An aspartate in a loop of the target, a G5 domain-containing protein, offered a negative charge amid a site rich in valine, threonine and serine. The binder set against it was an 81-residue helical minibinder. All structures and outcomes here came from computation, and none was measured experimentally.

Target sequence: MAEPIPFAAVSVDDANLDVGQNVISTAGAEGTKVTTWAVTTVDGVETGRTVVTTTTSVAPVDQVTSVGTRVPPPPAPEPAPVADGGGCDSNYSGPCVPIASDVDCAGGSGNGPAYVAGPVFVVGSDIYDLDRDGDGVACD

Starting binder: DNYFYYMLNQFRNVFLRVRNRYAEIYKEEGIPESISKKIVSSLMKEYEEKLKSGGEPSLGDAYSRAQALFIEAIEEWLKAQ

A model of the two together, with the target as the first chain:
């Protein structure tokens, strides 16, 4: 049988909005979960039922509210300069990842020849295999 | 540039929040983790480019955009079954 999946109301801070400003960026919408039962009957009387499958036929969409936080800017980690070799690999963002035969994380176990201090954001292909857990951030 | 790295990390945290919001559905439907990883990577590239081009993308819009991509992937997965 079909049953609704409730949507949640989610608030996300937005430094581009003033404190006291709220903007709904996404309307919420219920999802649908379908449960299939195996029903056992004896002489037209139900004696038992078990769940065979449960599947999400429609994913829920949460309501998203942007909440203004524009106040003094928060502190951010200051990036350390890395080797200034004349070009940065476009597969990465944040610190300059040098273009080299191989690049490893500074302070890691790699042999180079080039190194980069994290955190480094993967925006293209992770050609130096710096993001081993695949979460989009390397050398953290 | 401290602001650039700070904002990229904030976007990353938002995308991971959305991934976690749909993680149970992904697990129940058998959707490979590689799909989730590709979505996060694609979103990171998109928002890095927005920041570099002088845009001011908001975290709320990032949440909504990520939500759309994770839902689209669920829909595509269900159609392929």
């Amino acid at each position: 049988m079909a049953e609704p999946i409730p949507f949640a109301a989610v608030s996300v801070d937005d430094a581009n909005l003033d404190v006291g400003q709220n903007v709904i960026s996404t309307a919420g919408a219920e999802g649908t979960k379908v449960t299939t039962w195996a029903v056992t009957t004896v002489d037209g009387v139900e004696t038992g039922r078990t769940v065979v499958t449960t599947t999400t036929s429609v994913a829920p969409v949460d309501q998203v509210t942007s909440v203004g936080t524009r106040v003094p800017p928060p502190p951010a980690p200051e990036p350390a300069p890395v080797a200034d070799g004349g070009g940065c690999d476009s597969n990465y963002s944040g610190p300059c990842v040098p273009i080299a035969s191989d690049v490893d994380c500074a302070g890691g176990s790699g042999n180079g020849p080039a190194y980069v201090a994290g955190p480094v954001f993967v925006v293209g292909s992770d050609i130096y295999d710096l993001d081993r857990d695949g979460d989009g951030v390397a050398c953290d | 540039d401290n602001y650039f790295y700070y904002m990229l990390n904030q976007f990353r945290n938002v995308f991971l929040r959305v991934r976690n919001r749909y993680a149970e559905i992904y697990k129940e439907e058998g959707i490979p983790e590689s799909i989730s990883k590709k979505i996060v990577s694609s979103l990171m590239k998109e928002y890095e480019e927005k920041l570099k081009s002088g845009g001011e993308p908001s975290l709320g819009d990032a949440y909504s955009r990520a939500q759309a991509l994770f839902i689209e992937a669920i829909e595509e997965w269900l159609k392929a079954q």

That aspartate, target D62, began in a salt bridge with binder R21. Binder Y63 lay against target V10, V12 and V64, while binder E29 hydrogen-bonded to target T55 and the backbone of target T56. Each substitution was made in the working design, the best binder so far.

## Design 1: Within helix 1

Carrying F4->L + R21->M, the complex was predicted to be less stable than the starting one. F4 had made no lasting contact, whereas R21 had paired with target D62. Methionine cannot form that salt bridge, a plausible cause, though the variant could not be placed reliably.

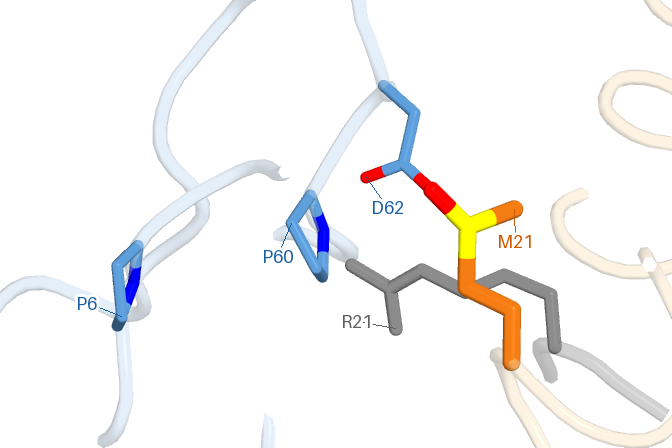
R21->M near target P6, P60 and D62, with the old side chain gray, the new one orange and target residues blue. Dashes in these pictures mark polar contacts in a single prediction; a bond that most other predictions lack is treated as absent in the text.

## Design 2: Two serines

Grafting E56->S + A80->S onto the working design left its predicted grip about the same. In a binder loop, E56 had grazed target N16, and S56 made a backbone hydrogen bond to it in a shifted pose. Binder position 80 stayed out of the interface. Neither substitution was kept.

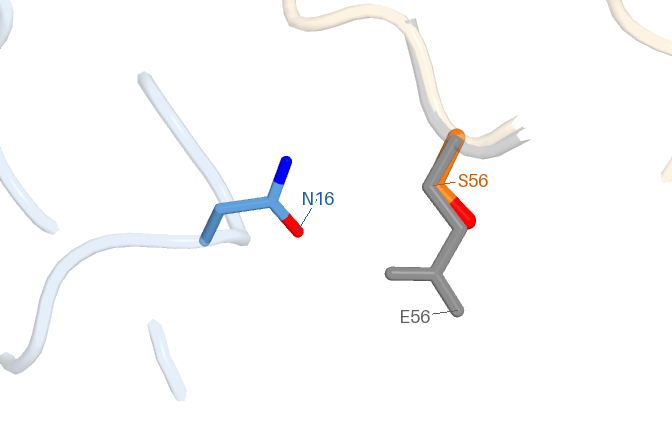
E56->S beside target N16, with the old binder laid onto the new pose.

## Design 3: Helices 2 and 3

The K37->R + S64->T variant was much like the working design in predicted binding and was set aside. Neither residue at binder position 37 engaged the target. Threonine, sharing serine's hydroxyl, preserved the hydrogen bond to target T26.

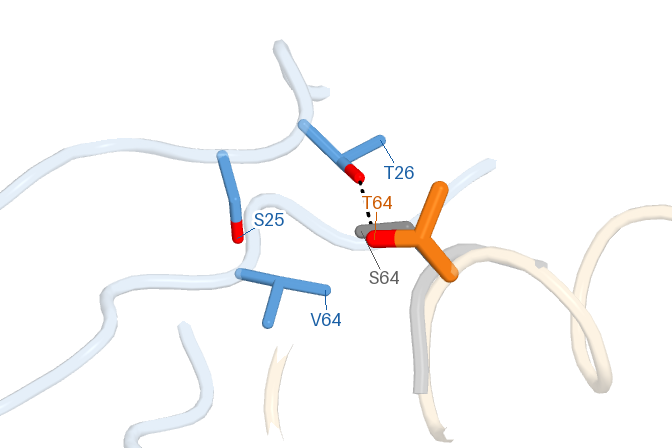
S64->T with target S25, T26 and V64.

## Design 4: Phenylalanine and glutamine

With L8->F + R21->Q, the modelled complex appeared less stable, and the pair was dropped. L8 had only brushed target S93. No trustworthy pose emerged, but glutamine, like methionine, lacks the charge to complement target D62, again suggesting that the salt bridge mattered.

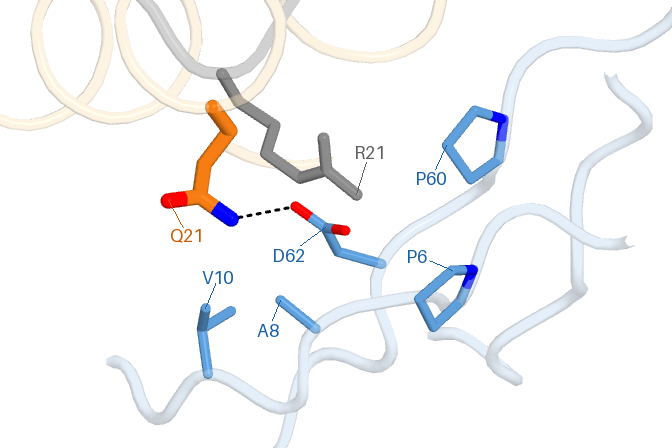
R21->Q among target P6, A8, V10, P60 and D62.

## Design 5: Helix 1 and its following loop

Adding Y6->I + E28->K left the computed grip essentially unchanged, so neither was retained. Binder position 6 had no regular partner before or after. E28 had skimmed target K33 and T56, and lysine gave up those marginal contacts at little apparent cost.

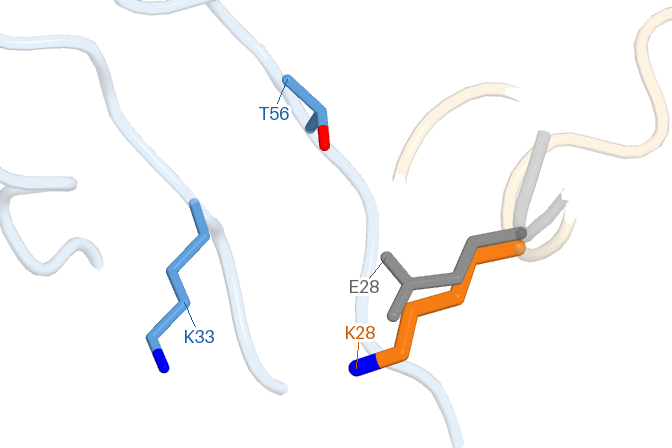
E28->K near target K33 and T56.

## Design 6: Tyrosine to methionine

The Y22->M variant was a stronger predicted binder and became the working design. Y22, in helix 1, had hydrogen-bonded to the backbone of target P60, while methionine found no steady partner.

The pose shifted, however. Binder Y26 settled against target T56 and A59, and binder I25 traded packing against target T56 for a backbone hydrogen bond. Binder E29 lost its bond to target T55, and binder I71 left target V61. The benefit probably came from this reseating.

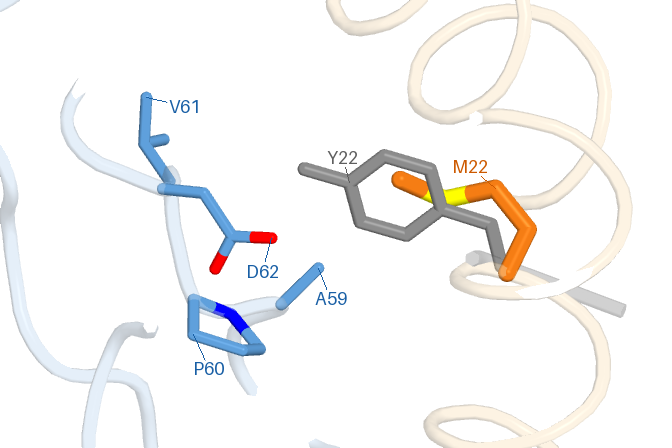
Y22->M with target A59, P60, V61 and D62.

## Design 7: Tryptophan and asparagine

Carrying I25->W + S58->N, the complex was predicted to be far less stable, and both were discarded. I25 had rested on target P60 and bonded through its backbone to target T56, while S58 had scarcely reached target D14. Tryptophan may have been too bulky, but no reliable pose was available to show it.

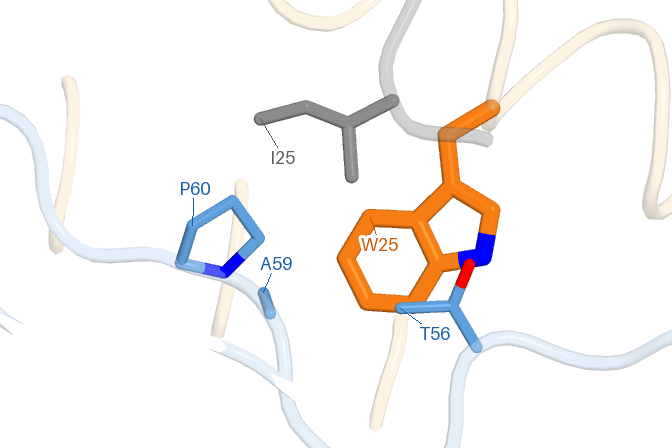
I25->W near target T56, A59 and P60, with the variant laid onto the earlier pose.

## Design 8: Around the start of helix 3

Grafting on S58->L + D61->E improved the predicted grip, and both were carried forward. Where serine had grazed target D14, leucine lay against target D14 and L17. E61 remained peripheral, brushing target S66 as well as S25.

In the shifted pose, backbone hydrogen bonds linked binder L59 to target D14 and binder G60 to target S25 and S66. Binder R21 kept its salt bridge but lost its packing. Leucine's larger nonpolar surface seemed the likelier contributor, although it was not tested alone.

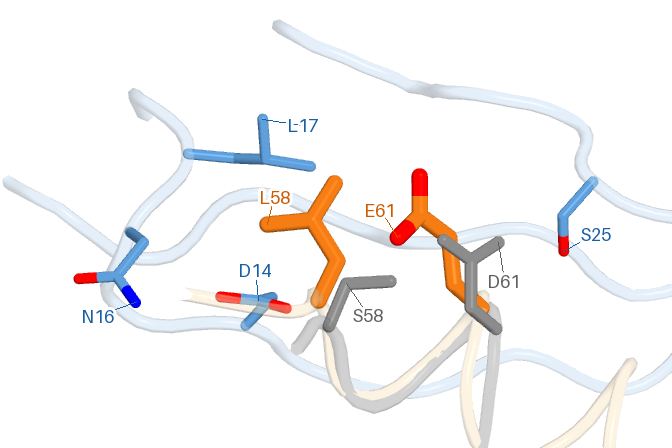
S58->L + D61->E with target D14, N16, L17 and S25.

## Design 9: Neighbouring glutamates

The E28->Y + E29->T variant was predicted to bind far more weakly and was not kept. E28 had leaned on target T54, and E29 had contacted target T55 and bonded to the backbone of target T56. Threonine may have been too short for that bond, though the uncertain pose left either substitution suspect.

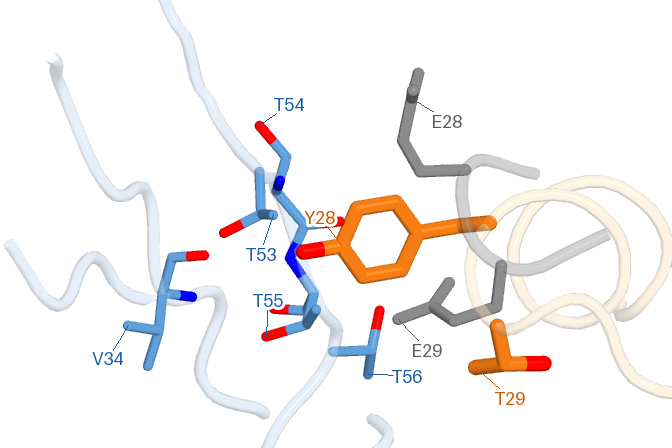
E28->Y + E29->T near target V34 and T53 to T56, with the variant laid onto the earlier pose.

## Design 10: A shorter acid

With E28->D alone, the modelled complex appeared about as stable as the working design, which stayed in place. Aspartate kept the negative charge and, although shorter, still reached target T54.

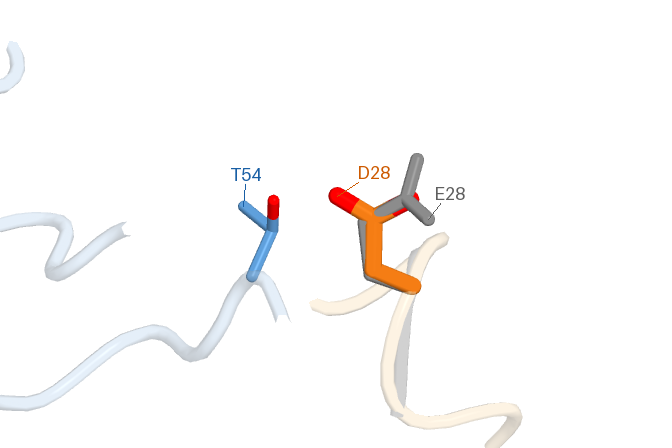
E28->D beside target T54.

## Design 11: Both loops

Introducing E28->D + E56->S tightened the predicted grip and gave a new working design. D28 stayed against target T54 and formed a salt bridge with target K33, while binder E29 gained a hydrogen bond to target T56. Binder position 56 had no steady contact either way. Since E28->D alone had been neutral, serine apparently contributed, but the contacts did not explain how.

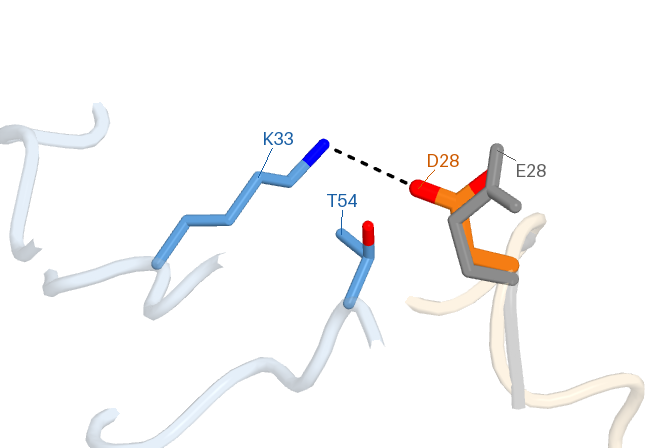
E28->D with target K33 and T54.

## Design 12: Arginine to lysine

The R21->K variant was a weaker predicted binder, so arginine stayed. Lysine preserved the salt bridge with target D62, and binder I25 gained packing against target T56. However, hydrogen bonds from binder R17 to the target S11 backbone and from binder E29 to target T56 disappeared. Charge alone seemed insufficient: arginine's longer reach and broader tip may have held helix 1 in a better position.

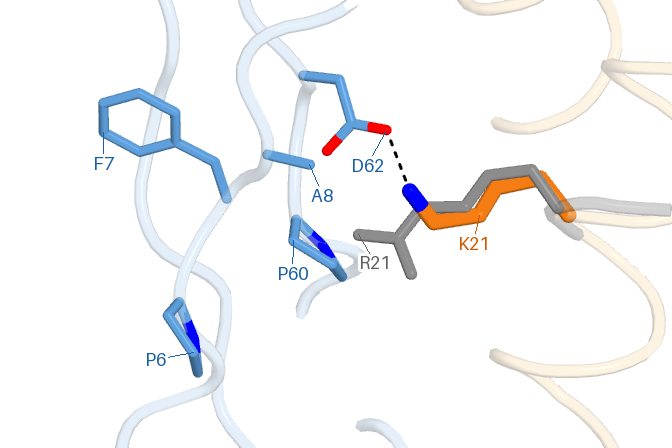
R21->K among target P6, F7, A8, P60 and D62.

## Design 13: Leucine and tyrosine

Carrying E29->L + L59->Y, the complex was computed to be far less stable, and the pair was rejected. Y59 kept leucine's contacts with target D14. L29, whose side chain cannot hydrogen-bond, only skimmed target T55 and T56, and binder I25 and Y26 also lost their hold on target T56. Despite new packing elsewhere, these losses pointed toward E29->L as the main cause.

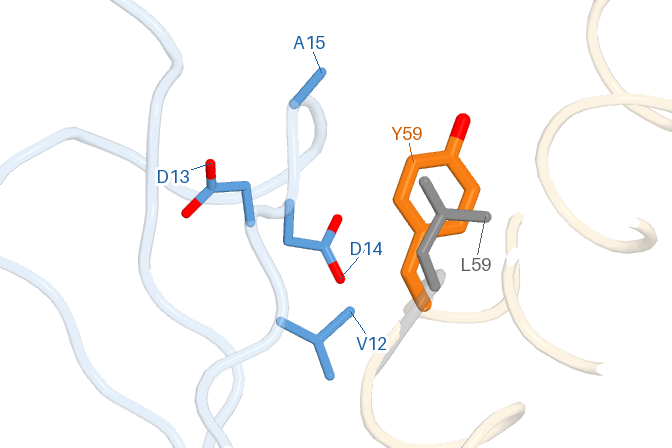
L59->Y near target V12, D13, D14 and A15, with the old binder laid onto the new pose.

## Design 14: Two hydroxyl groups

Grafting on Y3->F + S64->A greatly loosened the predicted grip, and neither was kept. Either ring at binder position 3 just brushed target N16. Alanine lost serine's hydrogen bonds to target S25 and T26, and the backbone bond to target S25 passed from binder G60 to E61. Given the earlier tolerance of threonine, the hydroxyl at position 64 probably mattered most.

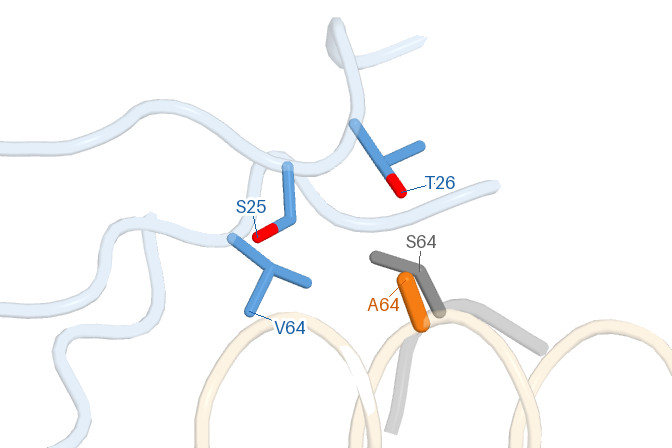
S64->A with target S25, T26 and V64.

## Design 15: Glutamate and serine

The D28->E + G60->S variant was a far weaker predicted binder and was discarded. E28 still met target T54 but lost the salt bridge to target K33. S60 hydrogen-bonded to glycine's former partners and pressed against target V64, T65 and S66. Meanwhile, binder R17 and E29 lost hydrogen bonds, and binder L58 left target L17. A side chain replacing glycine may have wedged the surfaces apart, though its effect was not separated from the reversal at position 28.

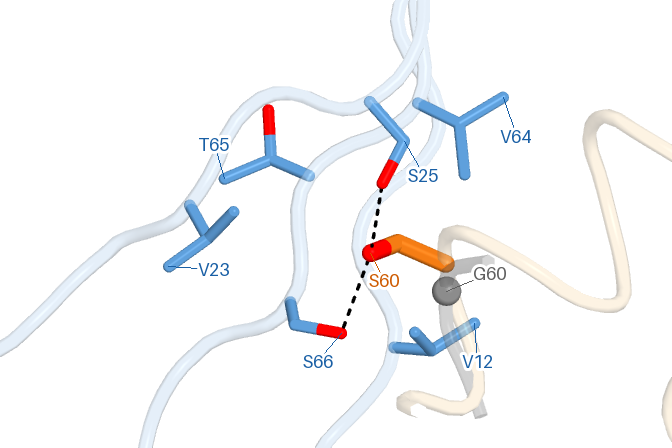
G60->S among target V12, V23, S25, V64, T65 and S66.

## Design 16: Helix 2 and the end of helix 3

With K37->E + L78->Q, the modelled complex appeared more stable, and both were kept. Binder position 37 again had no regular partner. L78 no longer made steady contact, whereas glutamine's amide hydrogen-bonded to the backbone of target T56. Binder E29 also settled against target T56, as binder D28 left target T54. The new bond was a plausible source of the gain, though glutamine was not tested alone.

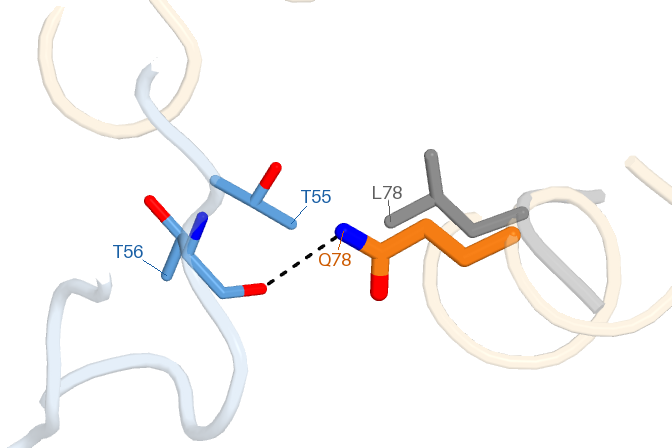
L78->Q beside target T55 and T56.

## What the predictions favored

Design 16 was the best overall, with far better predicted binding than the start. It carried Y22->M + E28->D + K37->E + E56->S + S58->L + D61->E + L78->Q.

Final binder: DNYFYYMLNQFRNVFLRVRNRMAEIYKDEGIPESISEKIVSSLMKEYEEKLKSGGSPLLGEAYSRAQALFIEAIEEWQKAQ

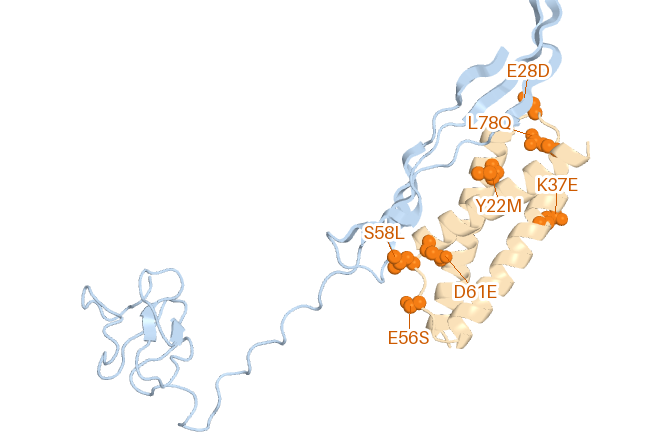
The whole final complex, with the target pale blue, the binder pale orange and side chains that differ from the start as orange spheres.

The predictions favored well-placed polar groups on the binder: arginine at 21 for target D62, glutamate at 29 and glutamine at 78 for the target T56 backbone, and a small hydroxyl side chain at 64 for target S25 and T26. They also favored leucine at binder position 58, against target L17, V23 and S66, and glycine at 60, where the backbone itself made hydrogen bonds. Binder Y26, Y63, Q67 and I71 covered largely nonpolar target surface, although they were never varied.

The changes to avoid, mostly inferred from paired substitutions, were replacing binder R21 even with lysine, removing the carboxylate at 29 or the hydroxyl at 64, and adding bulk at 25 or 60.